# Side-chain changes in a minibinder against a barstar domain protein

The target is a barstar (barnase inhibitor) domain-containing protein from Candidatus Accumulibacter, possibly represented here by a single domain.

Target sequence: MTQKNLQALLEDSRQAGIYALPHGDRLALRDAAEAAGFACFEADLGDCDQIEGVLTRLGRQFGFPEWYGNNFDALKDCLSDISWREEPGYLLILSRADTLQLANADAFRTLNEVFAAAIDAWRSQDVPMWIVYDFQADGLATLPTLE

Starting binder: RLSREYLRLLKEFLREVVLERPKKNFKISESQAKTMAKIVDSVKEADDDEDFLDQLVKKIKSNPRFRHLPEDQLRSRARALMRIARLRVNRRLQ

In silico complex, binder last:
């Protein structure tokens, strides 16, 4: 997919969601998001086998405000609240989250339910939020690639 | 048709956003950003947000200071700024 076509896809709030990019070029995705003016965040979760560590890492890497309480409710509030970052769209790239999925599949499922709720909240305001994993988890769609 | 209150607030916040980050959003000077903010004010009525965007893009492209900007790029960036402005409108109206 060309950068222009990838940028147009990212800007479409109707298509935003949680995706896997197991074979794609993360740099091209990030470049397209930056061209669209999105806030871009990355978190490497490879050393996080407990949900508490994941929640802490996300707060730090995404720059959540000091009132973030490192729990699922706080995560949902911070991801849904424009006050932590006022941008026309959001791209969150999560590396090696299969560590958590393997160690605690229930927590991984709950994490993605929180992500989906935040994405739906932003979609209702016509703001795309994209959350992209670097591996294929059950139930995740694969982000389209140019072929 | 967009309501008079919504349109007033949309224009107010869009002018603010245009002026806050001129180099980041459009790679333009502060003087050019002030001109663009005046163009925002010149949109008097719109049927919906997309009609507002269409009118805005046409007015910006017709201005000699901005005629060199590619239309697809201008539309994408204007839409991004409108999303921010809309978020501010929604907070004001809560």
């Amino acid at each position: 997919m060309t950068q222009k076509n990838l940028q147009a896809l990212l800007e479409d709030s109707r298509q935003a969601g949680i995706y896997a990019l197991p074979h794609g070029d993360r740099l091209a995705l990030r470049d397209a998001a930056e061209a669209a003016g999105f806030a871009c965040f990355e978190a490497d979760l490879g050393d996080c086998d407990q949900i508490e560590g994941v929640l802490t890492r996300l707060g730090r890497q995404f720059g959540f405000p000091e009132w973030y309480g490192n729990n699922f409710d706080a995560l949902k509030d911070c991801l849904s609240d424009i006050s932590w970052r006022e941008e026309p769209g959001y791209l969150l790239i999560l590396s090696r989250a299969d560590t958590l999925q393997l160690a605690n599949a229930d927590a991984f499922r709950t994490l993605n339910e929180v992500f989906a709720a935040a994405i739906d909240a932003w979609r209702s305001q016509d703001v795309p939020m994209w959350i992209v994993y670097d591996f294929q988890a059950d139930g995740l769609a694969t982000l389209p690639t140019l072929e | 048709r967009l309501s008079r209150e919504y349109l007033r607030l949309l224009k107010e916040f869009l002018r603010e956003v245009v002026l806050e980050r001129p180099k980041k959003n459009f790679k333009i000077s502060e003087s050019q950003a002030k001109t663009m903010a005046k163009i925002v004010d010149s949109v008097k009525e719109a049927d919906d947000d997309e009609d507002f965007l269409d009118q805005l893009v046409k007015k910006i492209k017709s201005n000699p200071r901005f005629r060199h900007l590619p239309e697809d790029q201008l539309r994408s960036r204007a839409r991004a700024l409108m999303r921010i402005a809309r978020l501010r409108v929604n907070r004001r109206l809560q």

All structures and changes in binding described here are computed predictions, not measurements.

Mutant 1. With glutamate in place of the binder's Lys38, predicted binding is essentially unchanged. Neither side chain makes a lasting contact with the target, which probably explains why this helix 3 position tolerates a charge reversal. The starting binder remains the working design.

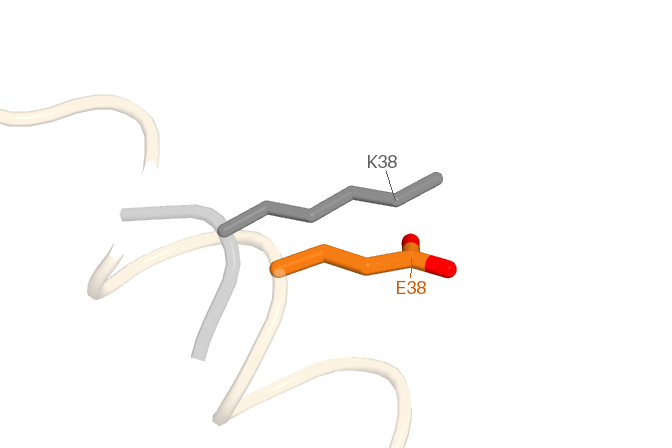
Glutamate (orange) in place of Lys38 (gray), with no target residue, blue in these close-ups, near enough to draw. In every panel, a dashed line is a polar contact in that particular model; the text counts only contacts that most of the models share.

Mutant 2. Asparagine in place of Arg86, on the binder's helix 5, reduces predicted binding. The arginine forms a salt bridge with target Asp126, which a short, neutral amide cannot reproduce. That loss is a plausible cause, although the mutant has no reliably modelled position on the target. Arg86 stays.

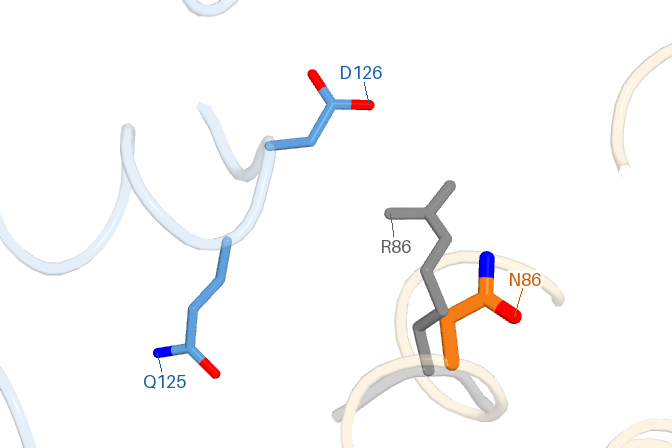
Asparagine in place of Arg86, beside target Gln125 and Asp126.

Mutant 3. This mutant has asparagine in place of Arg83, leucine in place of Ile84 and glutamine in place of Arg88, and it scores below the working design. Originally, Arg83 pairs with target Asp126, hydrogen-bonds to the backbone there and at Glu11, and lies against Pro88 and Pro128. Ile84 rests on target Glu86, with which Arg88 forms a salt bridge. The new arrangement is uncertain, and no single change can be blamed. None is kept.

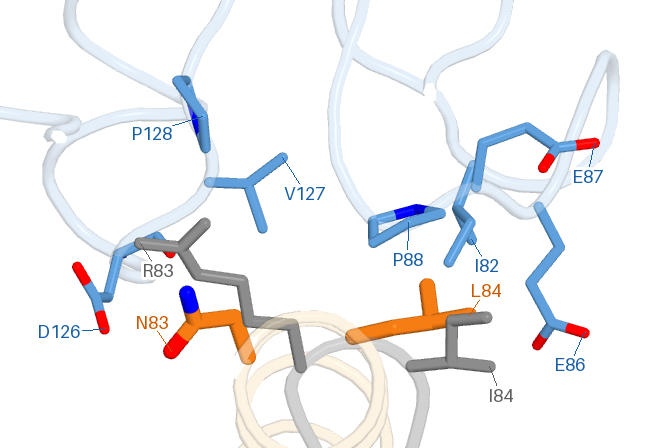
Asparagine at 83 and leucine at 84, overlaid on the earlier pose near target Glu86, Pro88 and Asp126.

Mutant 4. Predicted affinity decreases with threonine in place of Arg83, valine in place of Ile84 and asparagine in place of Arg86. Both salt bridges to target Asp126 become impossible, and the side chain next to target Glu86 shrinks. No dependable complex emerges. Since Asn86 is unfavorable alone, the result says little about the other two changes, and all three are dropped.

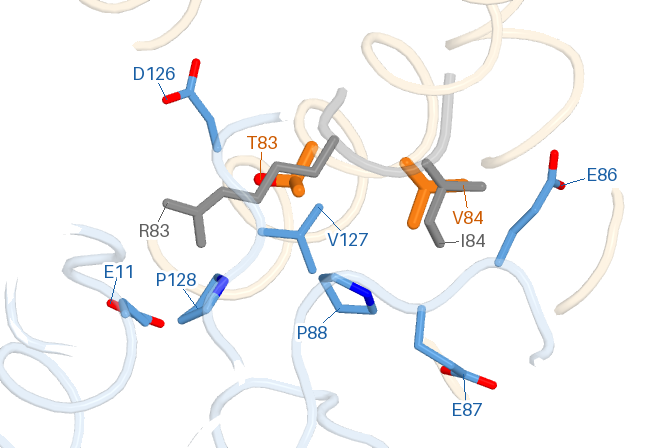
Threonine at 83 and valine at 84, with target Glu86, Pro88 and Asp126.

Mutant 5. Combining methionine in place of Ala80, lysine in place of Arg88 and glutamine in place of Asn90 is predicted to destabilize the complex. The original residues respectively touch target Pro88, pair with Glu86 and hydrogen-bond to Gln125. Lysine and glutamine preserve the chemistry but alter the reach, while methionine adds bulk. Any of these could matter, and the mutant's placement is unresolved. The set is discarded.

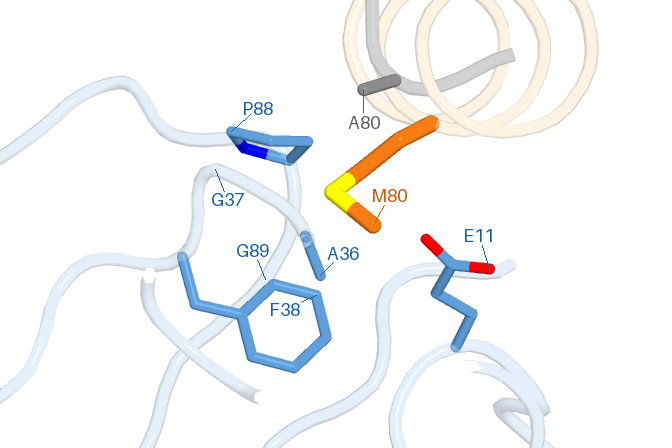
Methionine in place of Ala80, overlaid on the earlier pose near target Ala36, Gly37 and Pro88.

Mutant 6. With phenylalanine in place of Ala80 and tyrosine in place of both Ile84 and Arg86, predicted binding is reduced. Aromatic rings may crowd the target's Glu86–Pro88 loop, where Ala80 and Ile84 sit, and Tyr86 has no positive charge to offer target Asp126. Without a trustworthy structure, these effects remain conjecture. The working design stands.

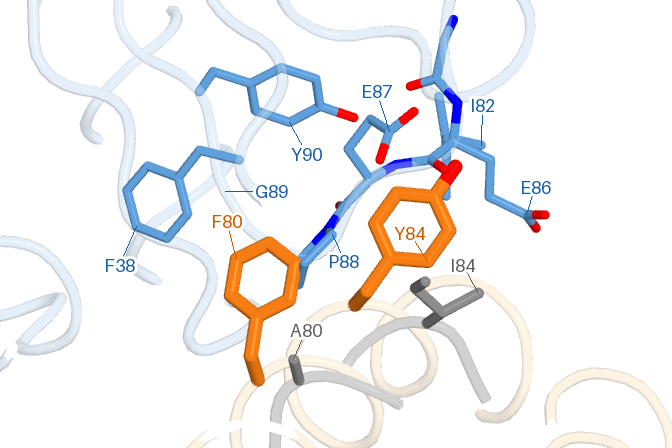
Phenylalanine at 80 and tyrosine at 84, overlaid on the earlier pose beside target residues Arg85 to Tyr90.

Mutant 7. Glutamate in place of Asp72, arginine in place of Ala80 and histidine in place of Leu87 together decrease predicted affinity. Glutamate could in principle preserve Asp72's salt bridge with target Lys4. Arginine, however, is far larger than the alanine against target Pro88, and histidine brings polarity to the patch Leu87 covers: target Ile82, Trp122, Gln125 and Val127. The binding geometry is unclear, the effects are inseparable, and nothing is retained.

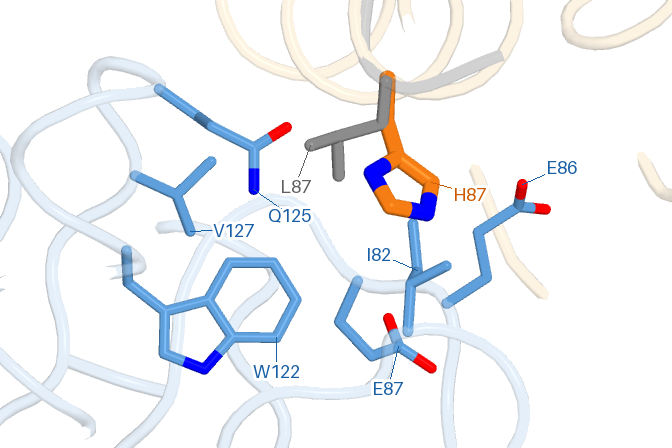
Histidine in place of Leu87, overlaid on the earlier pose near target Ile82, Trp122, Gln125 and Val127.

Mutant 8. Threonine in place of Leu87 scores below the working design. Leucine reaches a largely nonpolar patch on the target, and the shorter, more polar threonine presumably covers it less well, though the model cannot place this mutant with confidence. Leu87 is kept.

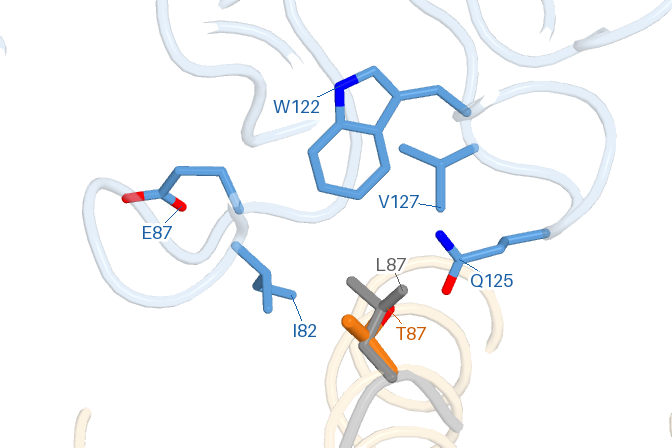
Threonine in place of Leu87, facing target Ile82, Trp122, Gln125 and Val127.

Mutant 9. Tyrosine in place of Ile84, this time alone, is predicted to destabilize the complex. Isoleucine fits against target Glu86, where a long, rigid ring may be hard to accommodate. The tyrosine's own contacts cannot be established, and Ile84 remains.

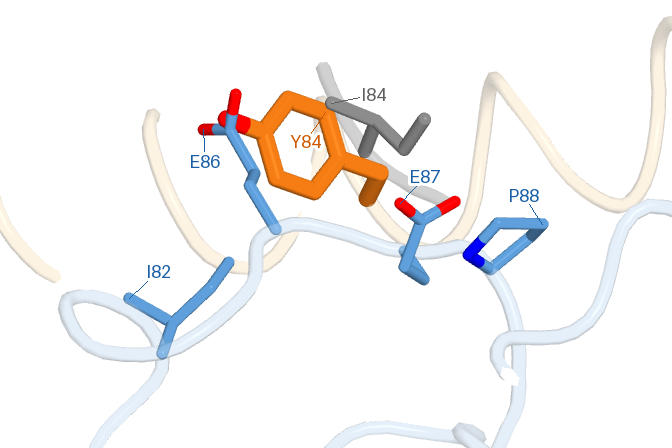
Tyrosine in place of Ile84, overlaid on the earlier pose beside target Glu86, Glu87 and Pro88.

Mutant 10. Predicted affinity decreases with asparagine in place of Arg88. Asparagine lacks both the length and the charge that arginine uses to pair with target Glu86. Losing this salt bridge is the likely cause, though no clear binding mode is found. The change is not adopted.

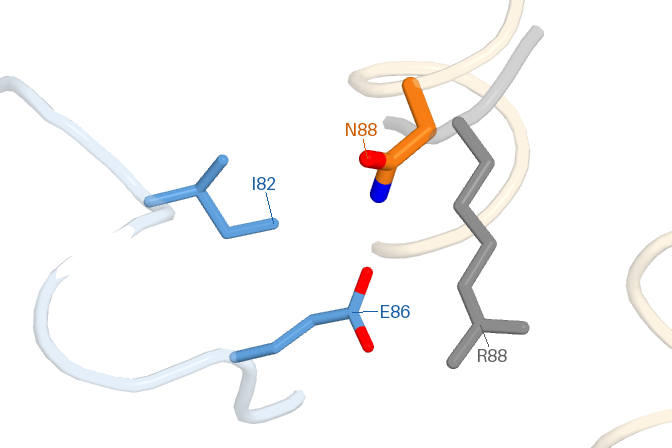
Asparagine in place of Arg88, overlaid on the earlier pose near target Ile82 and Glu86.

Mutant 11. Serine in place of Arg88 reduces predicted binding, and again the structure is uncertain. Two small polar residues have now failed to stand in for arginine, suggesting that hydrogen-bonding ability alone is not enough opposite target Glu86. Arg88 stays.

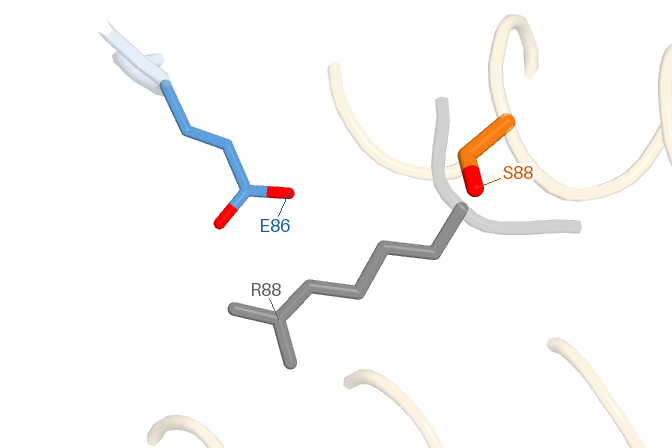
Serine in place of Arg88, overlaid on the earlier pose near target Glu86.

Mutant 12. With glycine in place of Ala80, predicted binding is greatly improved. Alanine's methyl group presses on target Pro88, whereas glycine only grazes it. Less contact does not itself explain the gain, and glycine usually costs helix stability. One possibility is that removing the methyl lets helix 5 settle more comfortably against the target loop, consistent with the poorer results of every mutant bearing a larger residue here. This becomes the working design.

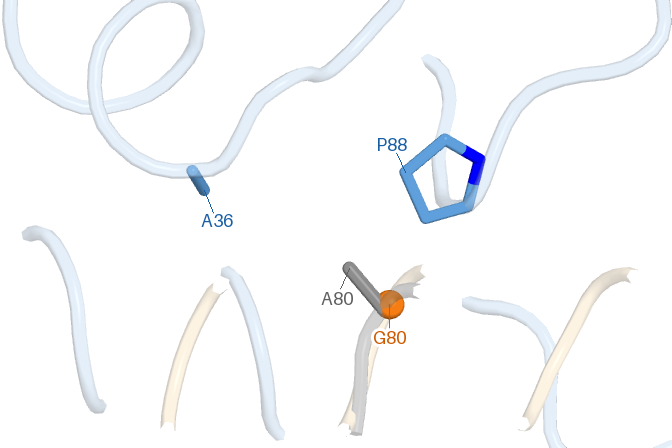
Glycine in place of Ala80, next to target Ala36 and Pro88.

Mutant 13. Threonine in place of Ile84 scores far below the new working design. In that design, the isoleucine lies across target Glu86, Glu87 and Pro88. Threonine is similarly branched but smaller and polar, so it probably loses nonpolar contact with the loop, although its position is not reliably predicted. Ile84 is retained.

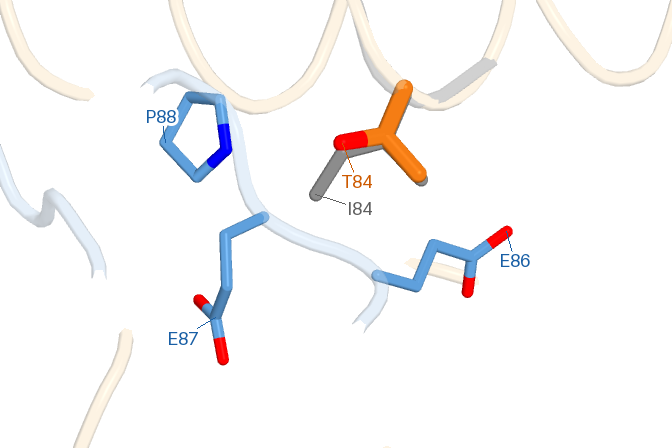
Threonine in place of Ile84, overlaid on the earlier pose beside target Glu86, Glu87 and Pro88.

Mutant 14. Predicted affinity increases with glutamate in place of Arg4, glutamine in place of Leu10 and lysine in place of Asp49. The two helix 1 positions make no persistent target contact before or after. Nor does Asp49, on helix 4, but Lys49 forms a salt bridge with target Asp126. Meanwhile, the binder's Arg86 trades its bridge to Asp126 for a hydrogen bond to the target's Gln125 backbone, and Leu87 loses touch with target Trp122. The new charge pair is an attractive explanation, but Lys49 is not tested alone. All three changes enter the working design.

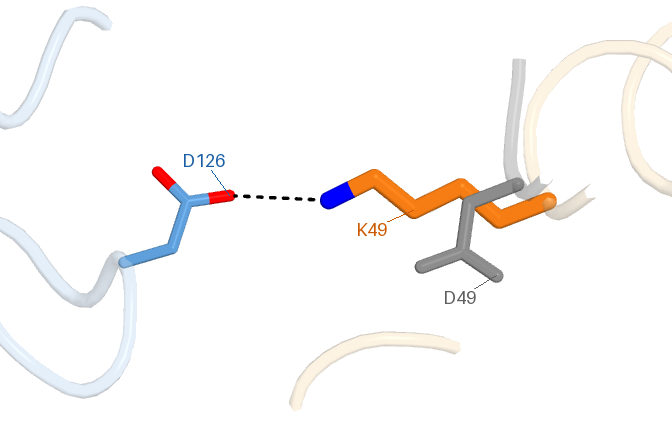
Lysine in place of Asp49, with target Asp126.

Mutant 15. Valine in place of Ile84 is predicted to destabilize the complex. It touches the same target residues, Glu86, Glu87 and Pro88, so the contacts alone do not explain the loss. With one carbon fewer, it may fill the space less completely. Isoleucine stays, having also outperformed tyrosine and threonine.

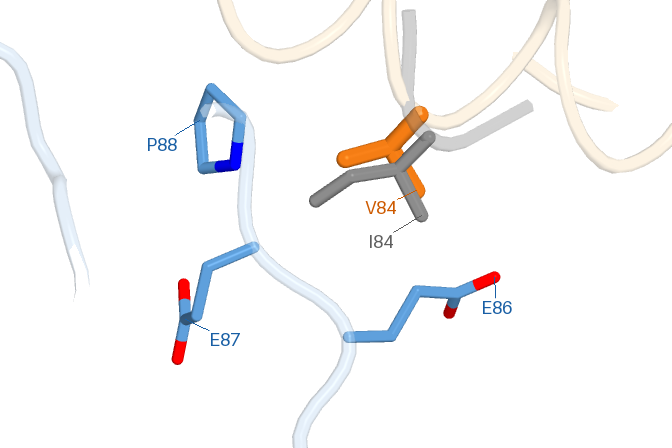
Valine in place of Ile84, against target Glu86, Glu87 and Pro88.

Mutant 16. With glutamate in place of Gln32, predicted binding is effectively unchanged. Neither residue at this helix 3 position engages the target consistently, so the added charge seems to matter little. The working design keeps Gln32.

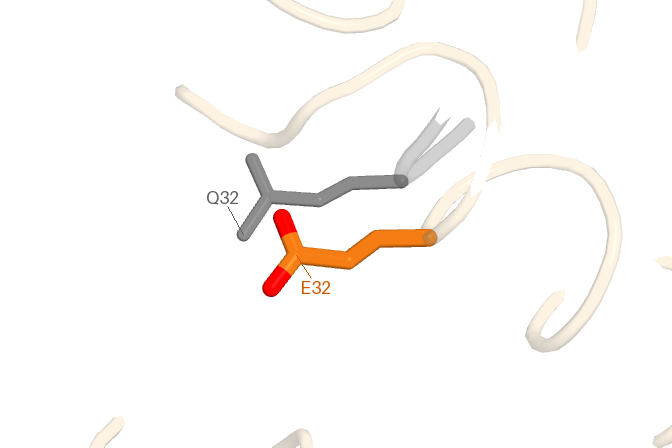
Glutamate in place of Gln32, with no target residue close enough to show.

Mutant 17. Threonine in place of Arg83 improves predicted binding. Arginine's salt bridge and backbone hydrogen bond to target Asp126 disappear, along with its contact with Pro128, and threonine rests on target Pro88 instead. Perhaps a compact side chain suits this spot once Lys49 supplies a partner for Asp126. The same threonine appears in the lower-scoring mutant 4, but there it comes with Val84 and Asn86, each unfavorable when tested singly. The change is kept.

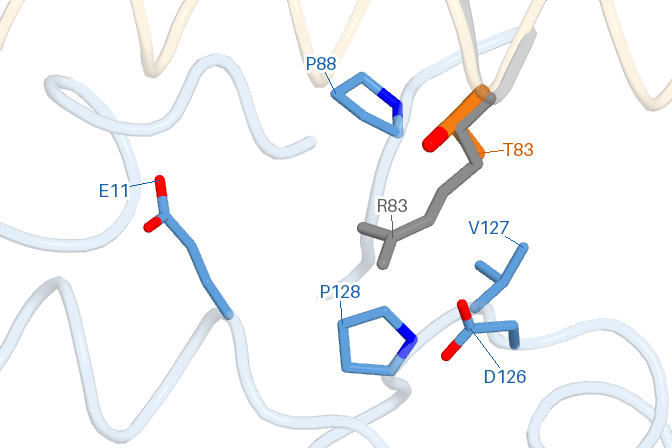
Threonine in place of Arg83, among target Glu11, Pro88, Asp126, Val127 and Pro128.

Mutant 17 is the best design overall. It carries Glu4, Gln10, Lys49, Gly80 and Thr83, scores far above the starting binder, and has a confidently modelled interface.

Final binder: RLSEEYLRLQKEFLREVVLERPKKNFKISESQAKTMAKIVDSVKEADDKEDFLDQLVKKIKSNPRFRHLPEDQLRSRARGLMTIARLRVNRRLQ

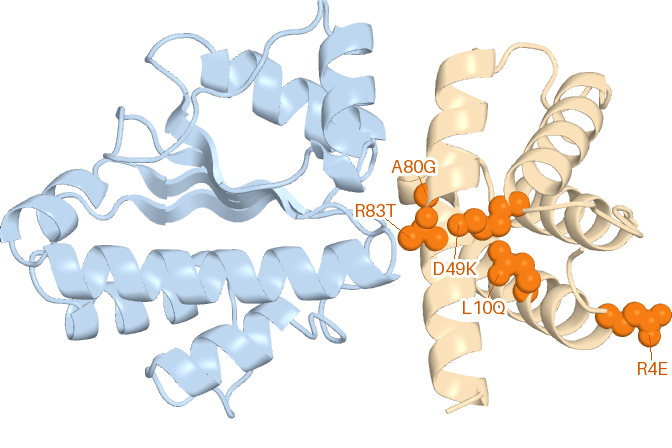
The final complex, with the target pale blue, the binder pale orange and the side chains that differ from the start as orange spheres.

The predictions favor a binder whose helix 5 fits closely against the target's Glu86–Pro88 loop. They prefer glycine at 80, threonine at 83 in the final setting, and isoleucine at 84, along with a nonpolar leucine at 87 against target Gln125 and Val127.

Around this core, the modelled interface meets acidic target residues with long, positive side chains: Arg88 and Arg91 for Glu86, Arg21 and Lys24 for Glu87, and Lys49 for Asp126. The binder's Arg86 hydrogen-bonds to the target backbone at Gln125, and Arg77 does so at Glu34 and Ala35. The binder's Asp72 pairs with target Lys4, and Ser76 hydrogen-bonds to target Gln7 and Glu11. Of these polar positions, only 86 and 88 are tested by single changes.

The predictions argue against added bulk at 80, smaller or aromatic residues at 84, threonine at 87, and short neutral residues at 86 or 88. Added negative charge at 32 or 38, away from the interface, brings no predicted benefit.